# Reading a nanobody interface on an FkbM methyltransferase

The target is a methyltransferase FkbM domain-containing protein from Marinilabiliaceae, possibly just one domain of it.

Target sequence: MSGITKFLIWLSPRKLFINAQVKIEKSWLGSNYGGFYVHLPILDASSTVFSFGVGEDISFDQALIEEKEVSVQTFDPTPRVNEFIQPHLLKNENLSFSNYGLAAQNGEVLFYPPEDAVHVSCSVVPNKQTRESAYKVQMKRLVSILEEKDIGEIDLLKLDIEGGEYDVIPDIVKDKIRIKQLQLEIHPDLFPDGRQKTKKLIKLLNEAGFKIFGVSDTCRELSFINVDFV

The binder is a nanobody (VHH) of 117 residues, numbered sequentially along the chain rather than by an antibody scheme.

Starting design: QVQLVESGGGLVQPGGSLRLSCAASRSLSSFYYVGWYRQAPGKERESVASHLAFGSPSYADSVKGRFTISRDNAKNTVYLQMNSLKPEDTAVYYCTTPEYGSRDRSWGQGTQVTVSS

This is the structural model for those sequences.
């Protein structure tokens, strides 16, 4: 699987190839295409773990909890994800959720609810108010989230924020937020200049002490370790 | 099952203008990102413009200064204003949005833009 996927990517000259920059112990956690490589030895039950953009795939977050008994704080601005995650919160004391998203600016965004209950859950009775109203959801800067929670550093940060990383990562680096490892899904295909944006993003992360130690078969799930904090 | 509908294409002379619309029915799970792509005959689909809710828009070099992406959240619609059109802008234009928290992307059916004298 891995070799064949990398070979197909290599055959497409417009595709972005990314290689690991350092070799350290790594384990794949989560679904085949929703997971990341993780450097597990530096994590324990007291570690601070933030996971942004979880959507309806929390297999990565669940695997972290299973491996290290760590508490994982998850975040997603969409109302549908808020509904999806509730049963999982009841079943796992180490999982928490906030219904706001990560951005380079604090602010609000309008979200429209799903058209009917089938898109949210097969067991949920349709709600006319949900289908007829817009929700305002909050987007917050990482520094604002850390201040609200009285947290000084992050042991593991996962970002899958659908193109927002190209604004958020520079904001995080500018604020000199201490992060020991970063799991980042990149989205170069969303932008006309996506290849260039991604190269700049990796260079910025490298200058801030982050080195790639893991790359998914699609070259879209990147795992960084901060060599200044190990 | 179609969640995105493009409109506003047509035939226009060089130097003309068109405004494309991308309307979402109600299941747009993220107004976070919307992108416009185009595909000319015999070419691969290429990104033309993108809009993030909390970011600056991005444009392909070939359209900078001529095309403007904008959104109207109340109408659940994203627009592509295309000015100073050139024959090389001839293509089928598509809008897309990724579903937040999913690897799947929603695509419209496309709208034809033809720039010809």
């Amino acid at each position: 699987m891995s070799g064949i996927t990398k070979f197909l990517i290599w055959l497409s000259p417009r595709k972005l190839f990314i290689n690991a920059q350092v070799k350290i112990e790594k384990s794949w956690l989560g679904s085949n295409y929703g997971g990341f490589y993780v450097h597990l030895p530096i994590l324990d039950a007291s570690s601070t773990v933030f996971s942004f953009g979880v959507g309806e795939d929390i297999s990565f977050d669940q695997a972290l909890i299973e491996e290290k008994e760590v508490s994982v704080q998850t975040f997603d601005p969409t109302p549908r994800v808020n509904e999806f995650i509730q049963p999982h919160l009841l079943k796992n004391e180490n999982l928490s959720f906030s219904n706001y998203g990560l951005a380079a600016q604090n602010g609000e965004v309008l979200f429209y609810p799903p058209e009917d209950a089938v898109h949210v859950s097969c067991s949920v009775v349709p709600n006319k108010q949900t289908r007829e109203s817009a929700y305002k959801v909050q987007m917050k800067r990482l520094v604002s989230i850390l201040e609200e929670k009285d947290i000084g550093e992050i042991d593991l940060l996962k970002l899958d924020i659908e193109g927002g990383e190209y604004d958020v990562i520079p904001d995080i680096v500018k604020d000199k937020i201490r992060i020991k490892q970063l799991q980042l899904e990149i989205h170069p295909d969303l932008f006309p200049d996506g290849r260039q944006k991604t190269k700049k993003l990796i260079k910025l992360l490298n200058e801030a002490g982050f080195k790639i130690f893991g790359v998914s078969d699609t070259c879209r799930e990147l795992s960084f370790i901060n060599v200044d904090f190990v | 099952q179609v969640q995105l509908v493009e409109s506003g294409g047509g035939l226009v002379q060089p130097g003309g203008s068109l405004r494309l619309s991308c309307a979402a029915s109600r299941s747009l799970s993220s107004f976070y990102y919307v992108g416009w792509y185009r595909q000319a005959p015999g070419k691969e689909r290429e990104s033309v413009a993108s809009h993030l809710a909390f970011g600056s828009p991005s444009y392909a070099d070939s359209v900078k200064g001529r095309f403007t992406i904008s959104r109207d959240n109340a109408k659940n619609t994203v627009y592509l204003q295309m000015n100073s059109l050139k024959p090389e802008d001839t293509a089928v234009y598509y809008c897309t949005t990724p579903e937040y928290g999913s690897r799947d992307r929603s695509w419209g059916q496309g709208t034809q833009v033809t720039v010809s004298s």

The site spans a loop at the target's Ile161 to Gly163, a stretch from Asp189 to Pro192, and a strand surface around Val109 and Met139. The binder meets these mainly through CDR1 and CDR2, while its CDR3 reaches toward the target's Thr78, Leu190 and Glu221.

Every structure and outcome here is computed, and nothing has been measured. Each mutant is built on, and compared with, the baseline: the best design so far.

## 1. Y32G/F54Y/Y100E

Q: Is Y32G/F54Y/Y100E likely to strengthen binding?

A: No, it probably weakens it, and the baseline stays. The binder's Tyr32 hydrogen-bonds to the backbone of the target's Ile161, Phe54 rests against the target's Val109 and Met139, and Tyr100 against its Thr78. The mutant cannot be placed reliably. Losing two aromatic rings may be the cause, but no replacement can be singled out.

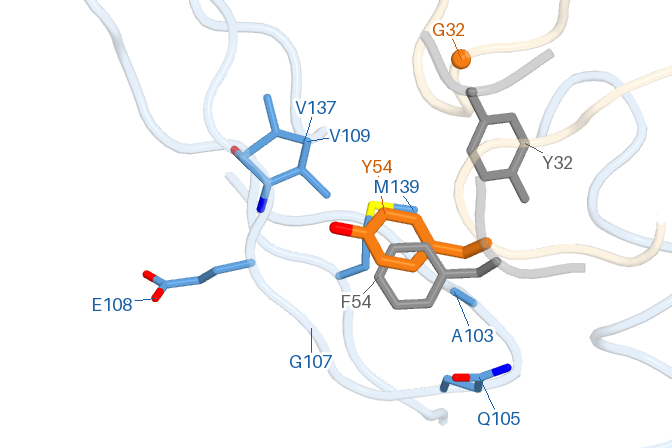
F54Y and Y32G near the target's Ala103, Val109 and Met139, with old side chains gray, new ones orange and target residues blue. These views use one predicted model apiece and draw its polar contacts as dashes; the text counts only contacts that most of the models share.

## 2. L28V/Y100F/R105K

Q: Does the L28V/Y100F/R105K mutant still hold onto the target as well as before?

A: Yes, about as well by prediction, so the baseline stands. In a shifted pose, the binder's Phe100 keeps the target's Thr78 and adds Pro77, while Val28 and Lys105 only graze the target. These replacements preserve each side chain's general character, which may explain their small effect.

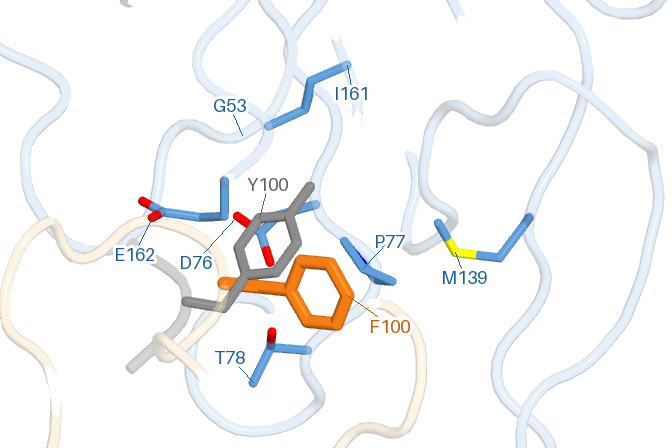
Y100F beside the target's Pro77 and Thr78.

## 3. F31W/G55Y/R103F

Q: Would you expect F31W/G55Y/R103F to help this binder engage the target?

A: Yes, it should help greatly, and this becomes the baseline. In CDR2, Gly55 only brushed the target's Asp167. Tyr55 lies against the target's Ala103, Gly164 and Asp167 and hydrogen-bonds to its Leu102 backbone. In CDR3, R103F trades a salt bridge with the target's Glu221 for packing on Gly3 and Lys6. Trp31 finds no lasting partner.

The pose moves too: the binder's Ser50 gains a hydrogen bond to the target's Leu190 backbone, while Tyr33 and Tyr37 lose theirs to that stretch. Tyr55 looks the likeliest contributor, though this mutant does not isolate it.

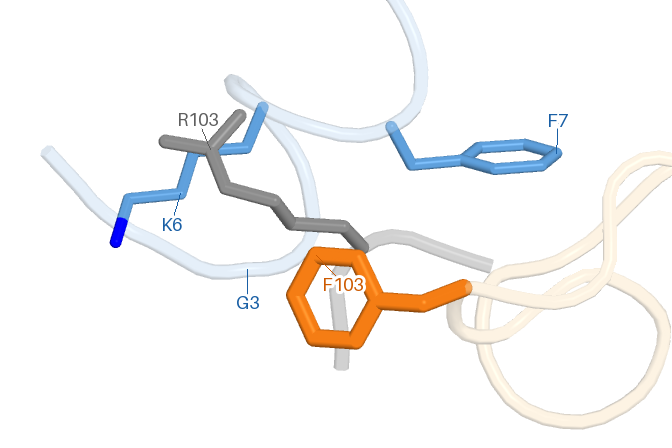
R103F near the target's Gly3, Lys6 and Phe7, with the old binder laid onto the new pose.

## 4. Y32R/F54R/G101Y

Q: Is the interaction with the target likely to be reinforced by Y32R/F54R/G101Y?

A: No, it is likely to be badly undermined, and the mutant is dropped. In the baseline, the binder's Tyr32 engages the target's Glu162, Phe54 covers its Val109, Phe111 and Met139, and Gly101 has no regular contact. No dependable pose emerges afterward. A charged arginine plausibly suits Phe54's greasy patch poorly, although the other replacements may share the blame.

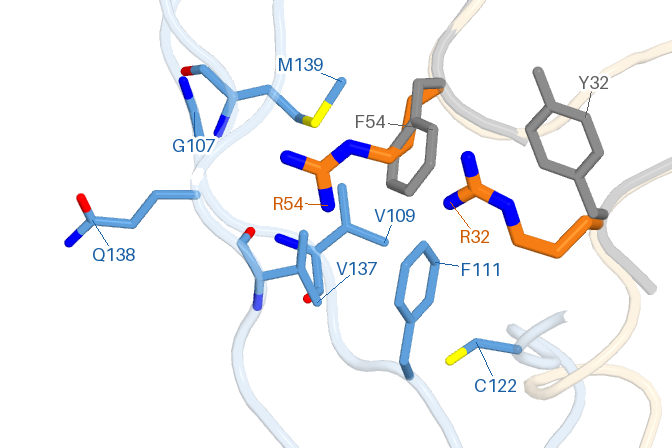
Y32R and F54R laid onto the earlier pose, with the target's Val109, Phe111 and Met139.

## 5. L28I/W31F/Y100F

Q: Does L28I/W31F/Y100F leave the target bound more firmly than the baseline does?

A: No, it is predicted to be held about as firmly, so nothing is carried forward. None of these binder positions had a steady contact. Now Ile28 skims the target's Pro114, Phe100 skims Met1, and Phe31 remains free. The binder's Ser30 gains a hydrogen bond to the target's Tyr112 backbone, without evident benefit.

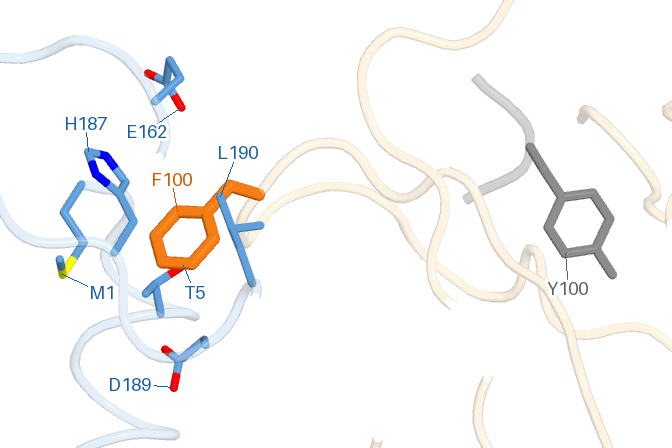
Y100F with the target's Met1, Thr5 and Leu190, the old binder laid onto the new pose.

## 6. Y100F

Q: Does Y100F impair binding to the target?

A: No, predicted binding is left intact, and the baseline is unchanged. Neither ring settles against the target in this pose, so removing the hydroxyl seems to cost and gain little.

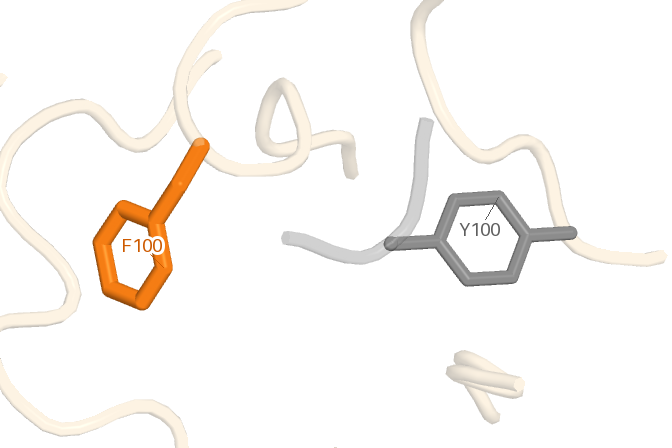
Y100F, with the old binder laid onto the new pose and no target residue close enough to draw.

## 7. P98I/Y100F

Q: Is P98I/Y100F likely to strengthen binding?

A: Yes, likely, and it becomes the baseline. The binder's Pro98 sat against the target's Ile4, whereas Ile98 only brushes Leu190. The pose shifts, and the previously idle position 100 now nestles its phenylalanine among the target's Pro77, Thr78, Phe111, Tyr135 and Val137, a largely nonpolar setting. The binder's Ser30 also bonds to the target's Tyr112 backbone.

Since Y100F alone was neutral, P98I appears necessary for the gain. Removing proline's backbone constraint may let CDR3 deliver the ring, but P98I is never tried alone.

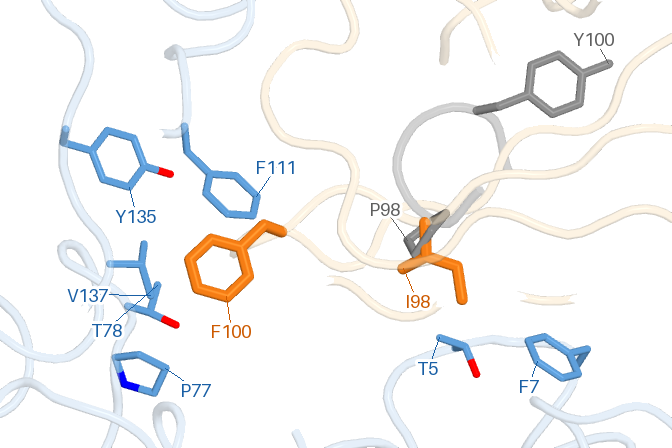
Y100F and P98I near the target's Pro77, Thr78, Phe111, Tyr135 and Val137, the old binder laid onto the new pose.

## 8. L28I

Q: Does the L28I mutant still hold onto the target as well as before?

A: Yes, just as well in the model, and Leu28 is retained. Leucine has no steady partner, and isoleucine only skims the target's Tyr112, Pro113 and Pro114. This CDR1 position seems too peripheral for branching to matter.

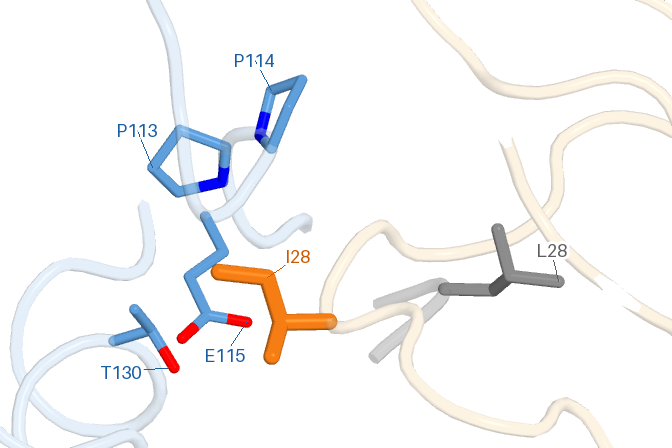
L28I beside the target's Pro113, Pro114 and Glu115.

## 9. Y55L

Q: Would you expect Y55L to help this binder engage the target?

A: No, it should hinder engagement severely, so Tyr55 stays. Leucine still touches the target's Asp167 but loses the packing on Ala103 and Gly164 and the hydrogen bond to Leu102. As the pose shifts, the binder's Ser30, Phe54 and Ser56 also lose contacts, which a regained Tyr33 hydrogen bond does not offset.

This lone replacement shows that Tyr55 matters in the model. Its flat ring and distant hydroxyl probably provide a fit that hydrophobicity alone cannot.

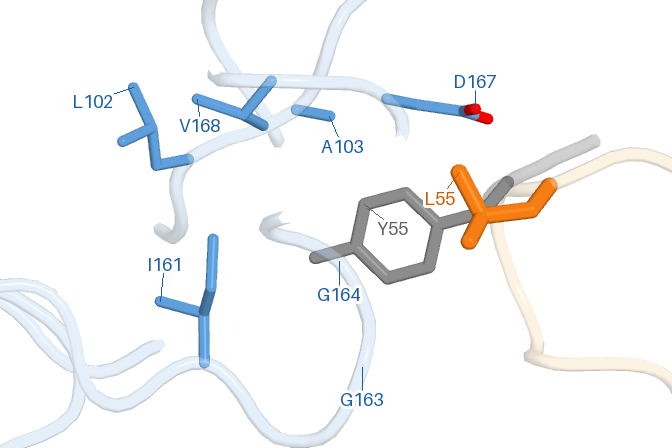
Y55L among the target's Leu102, Ala103, Gly164 and Asp167.

## 10. S50L/S56D/S102A

Q: Is the interaction with the target likely to be reinforced by S50L/S56D/S102A?

A: No, it is likely to be greatly undermined, and the baseline holds. The binder's Ser50 hydrogen-bonds to the target's Leu190 backbone, Ser56 bonds to Asp167, and Ser102 just reaches Arg80. The mutant yields no trustworthy pose. Leucine has no hydroxyl, and Asp56 would face a like charge, so either could be responsible.

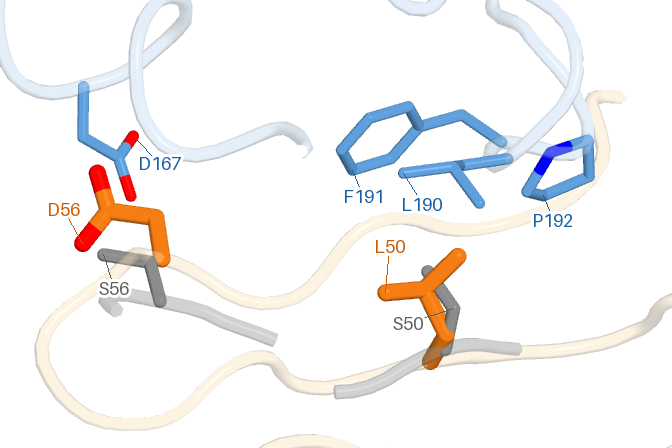
S50L and S56D near the target's Asp167, Leu190 and Phe191.

## 11. S30V/W31I/Y55V

Q: Does S30V/W31I/Y55V leave the target bound more firmly than the baseline does?

A: No, far less firmly by prediction, so it is set aside. The binder's Val30 keeps the target's Phe111 but lacks serine's hydrogen bond to Tyr112, and position 31 stays marginal. Val55, like Leu55, retains only the target's Asp167. The pose moves, and the binder's Ser50, Phe54 and Ser56 lose contacts. The resemblance to Y55L suggests that losing tyrosine explains much of this.

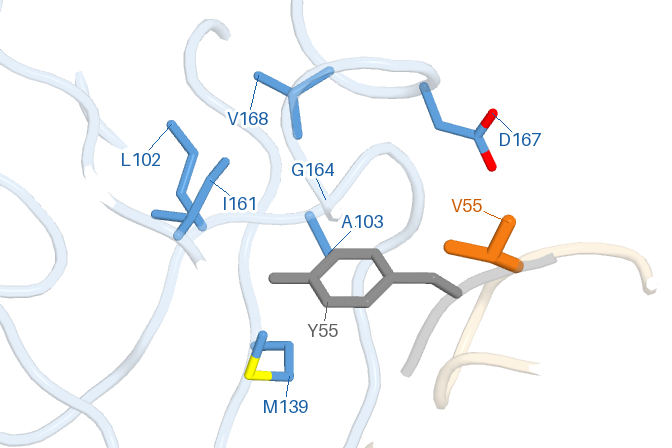
Y55V with the target's Leu102, Ala103, Gly164 and Asp167.

## 12. S102G

Q: Does S102G impair binding to the target?

A: No, it is predicted to improve binding, and it becomes the baseline. The binder's Ser102 grazed the target's Arg80, and glycine makes no steady contact, so contacts do not explain the gain. Glycine might ease the CDR3 turn near Phe100.

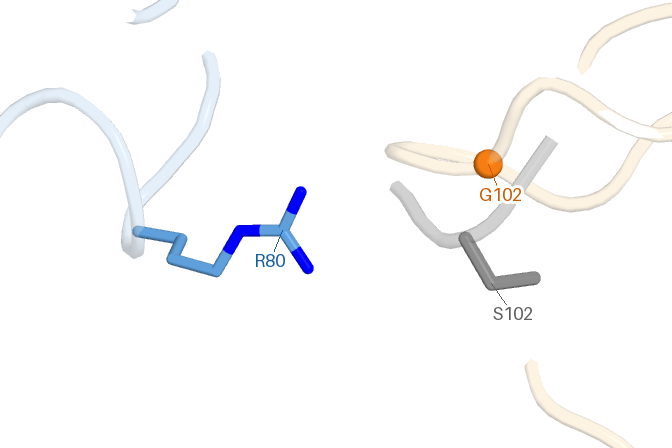
S102G beside the target's Arg80.

## 13. S50F/F100S

Q: Is S50F/F100S likely to strengthen binding?

A: No, it probably weakens it sharply, and neither replacement is kept. The binder gives up both the Ser50 hydroxyl near the target's Leu190 and the Phe100 ring between its Pro77 and Tyr135. No convincing pose results. Crowding at 50 and an emptied pocket at 100 are both plausible causes.

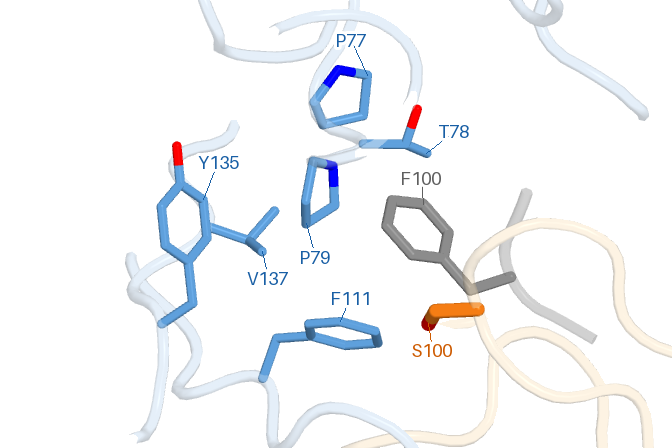
F100S among the target's Pro77, Thr78, Phe111, Tyr135 and Val137.

## 14. W31F

Q: Does the W31F mutant still hold onto the target as well as before?

A: Yes, it is expected to hold about equally, and Trp31 remains. Either ring merely brushes the target's Phe111, suggesting that tryptophan's extra bulk adds little.

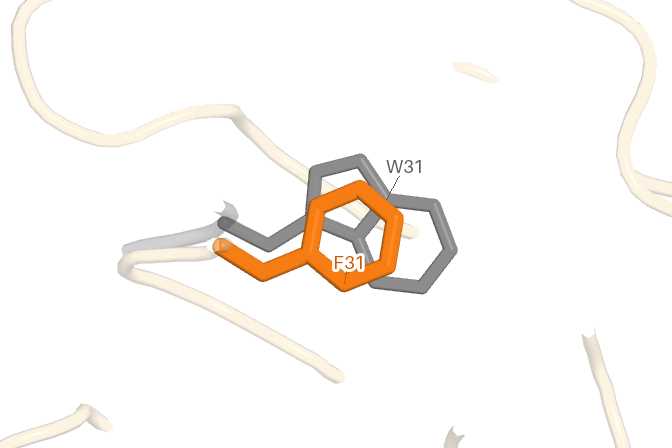
W31F, with no target residue close enough to draw.

## 15. F54K/Y55Q

Q: Would you expect F54K/Y55Q to help this binder engage the target?

A: No, it should hinder it greatly, and the baseline is kept. The binder's Phe54 covers the target's Val109, Phe111, Val137 and Met139, while Tyr55 reaches its Leu102 backbone. With both rings gone, the model cannot settle on a pose. Flexible polar side chains probably fill these spaces poorly.

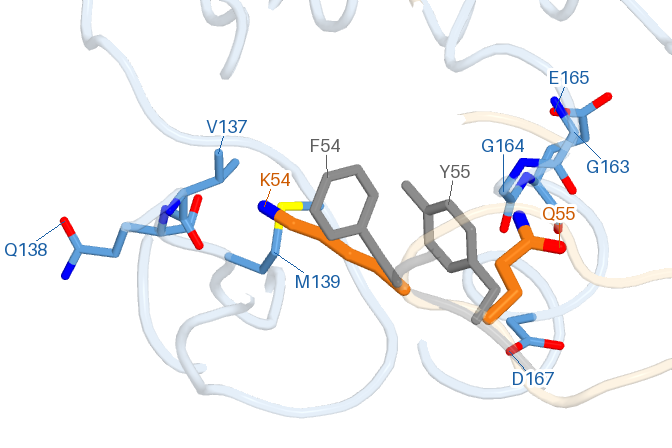
Y55Q and F54K laid onto the earlier pose, near the target's Val137, Met139, Gly164 and Asp167.

## What this target wants

The best design is mutant 12, carrying F31W/G55Y/P98I/Y100F/S102G/R103F. It is predicted to bind far better than the start, with a confidently modelled interface.

Final design: QVQLVESGGGLVQPGGSLRLSCAASRSLSSWYYVGWYRQAPGKERESVASHLAFYSPSYADSVKGRFTISRDNAKNTVYLQMNSLKPEDTAVYYCTTIEFGGFDRSWGQGTQVTVSS

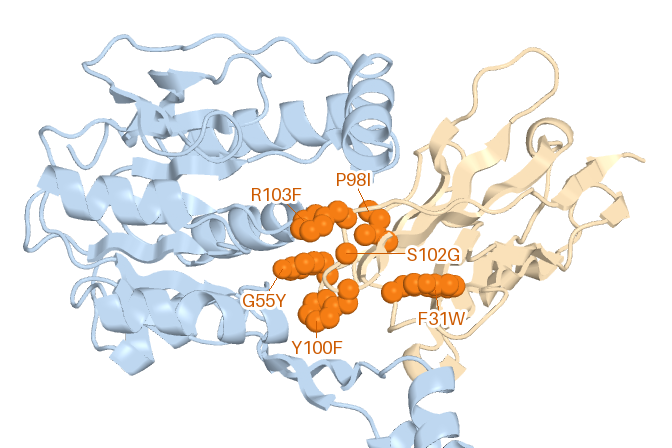
The final complex, with the target pale blue, the binder pale orange and side chains that differ from the start as orange spheres.

The predictions favor aromatic anchors on the binder. Tyr55 has the most direct support, lying over the target's Gly164 and bonding to its Leu102 backbone. Phe54 covers the nonpolar strand surface, and Phe100, accompanied by Ile98, fits between the target's Pro77 and Tyr135. Glycine is preferred to serine at binder position 102.

They also favor keeping the binder's hydrogen bonds: Tyr32 to the target's Ile161 and Glu162 backbone, Ser30 to Tyr112, Ser50 to Leu190, and Ser56 to Asp167. These residues, like Phe54, were only replaced in combination, so their individual worth is less certain. Binder positions 28 and 31 tolerate similar hydrophobic side chains.

The predictions argue against aliphatic side chains at binder position 55 and, more tentatively, against charge at 54, bulk at 50, an acid at 56, and losing the ring at 32 or 100.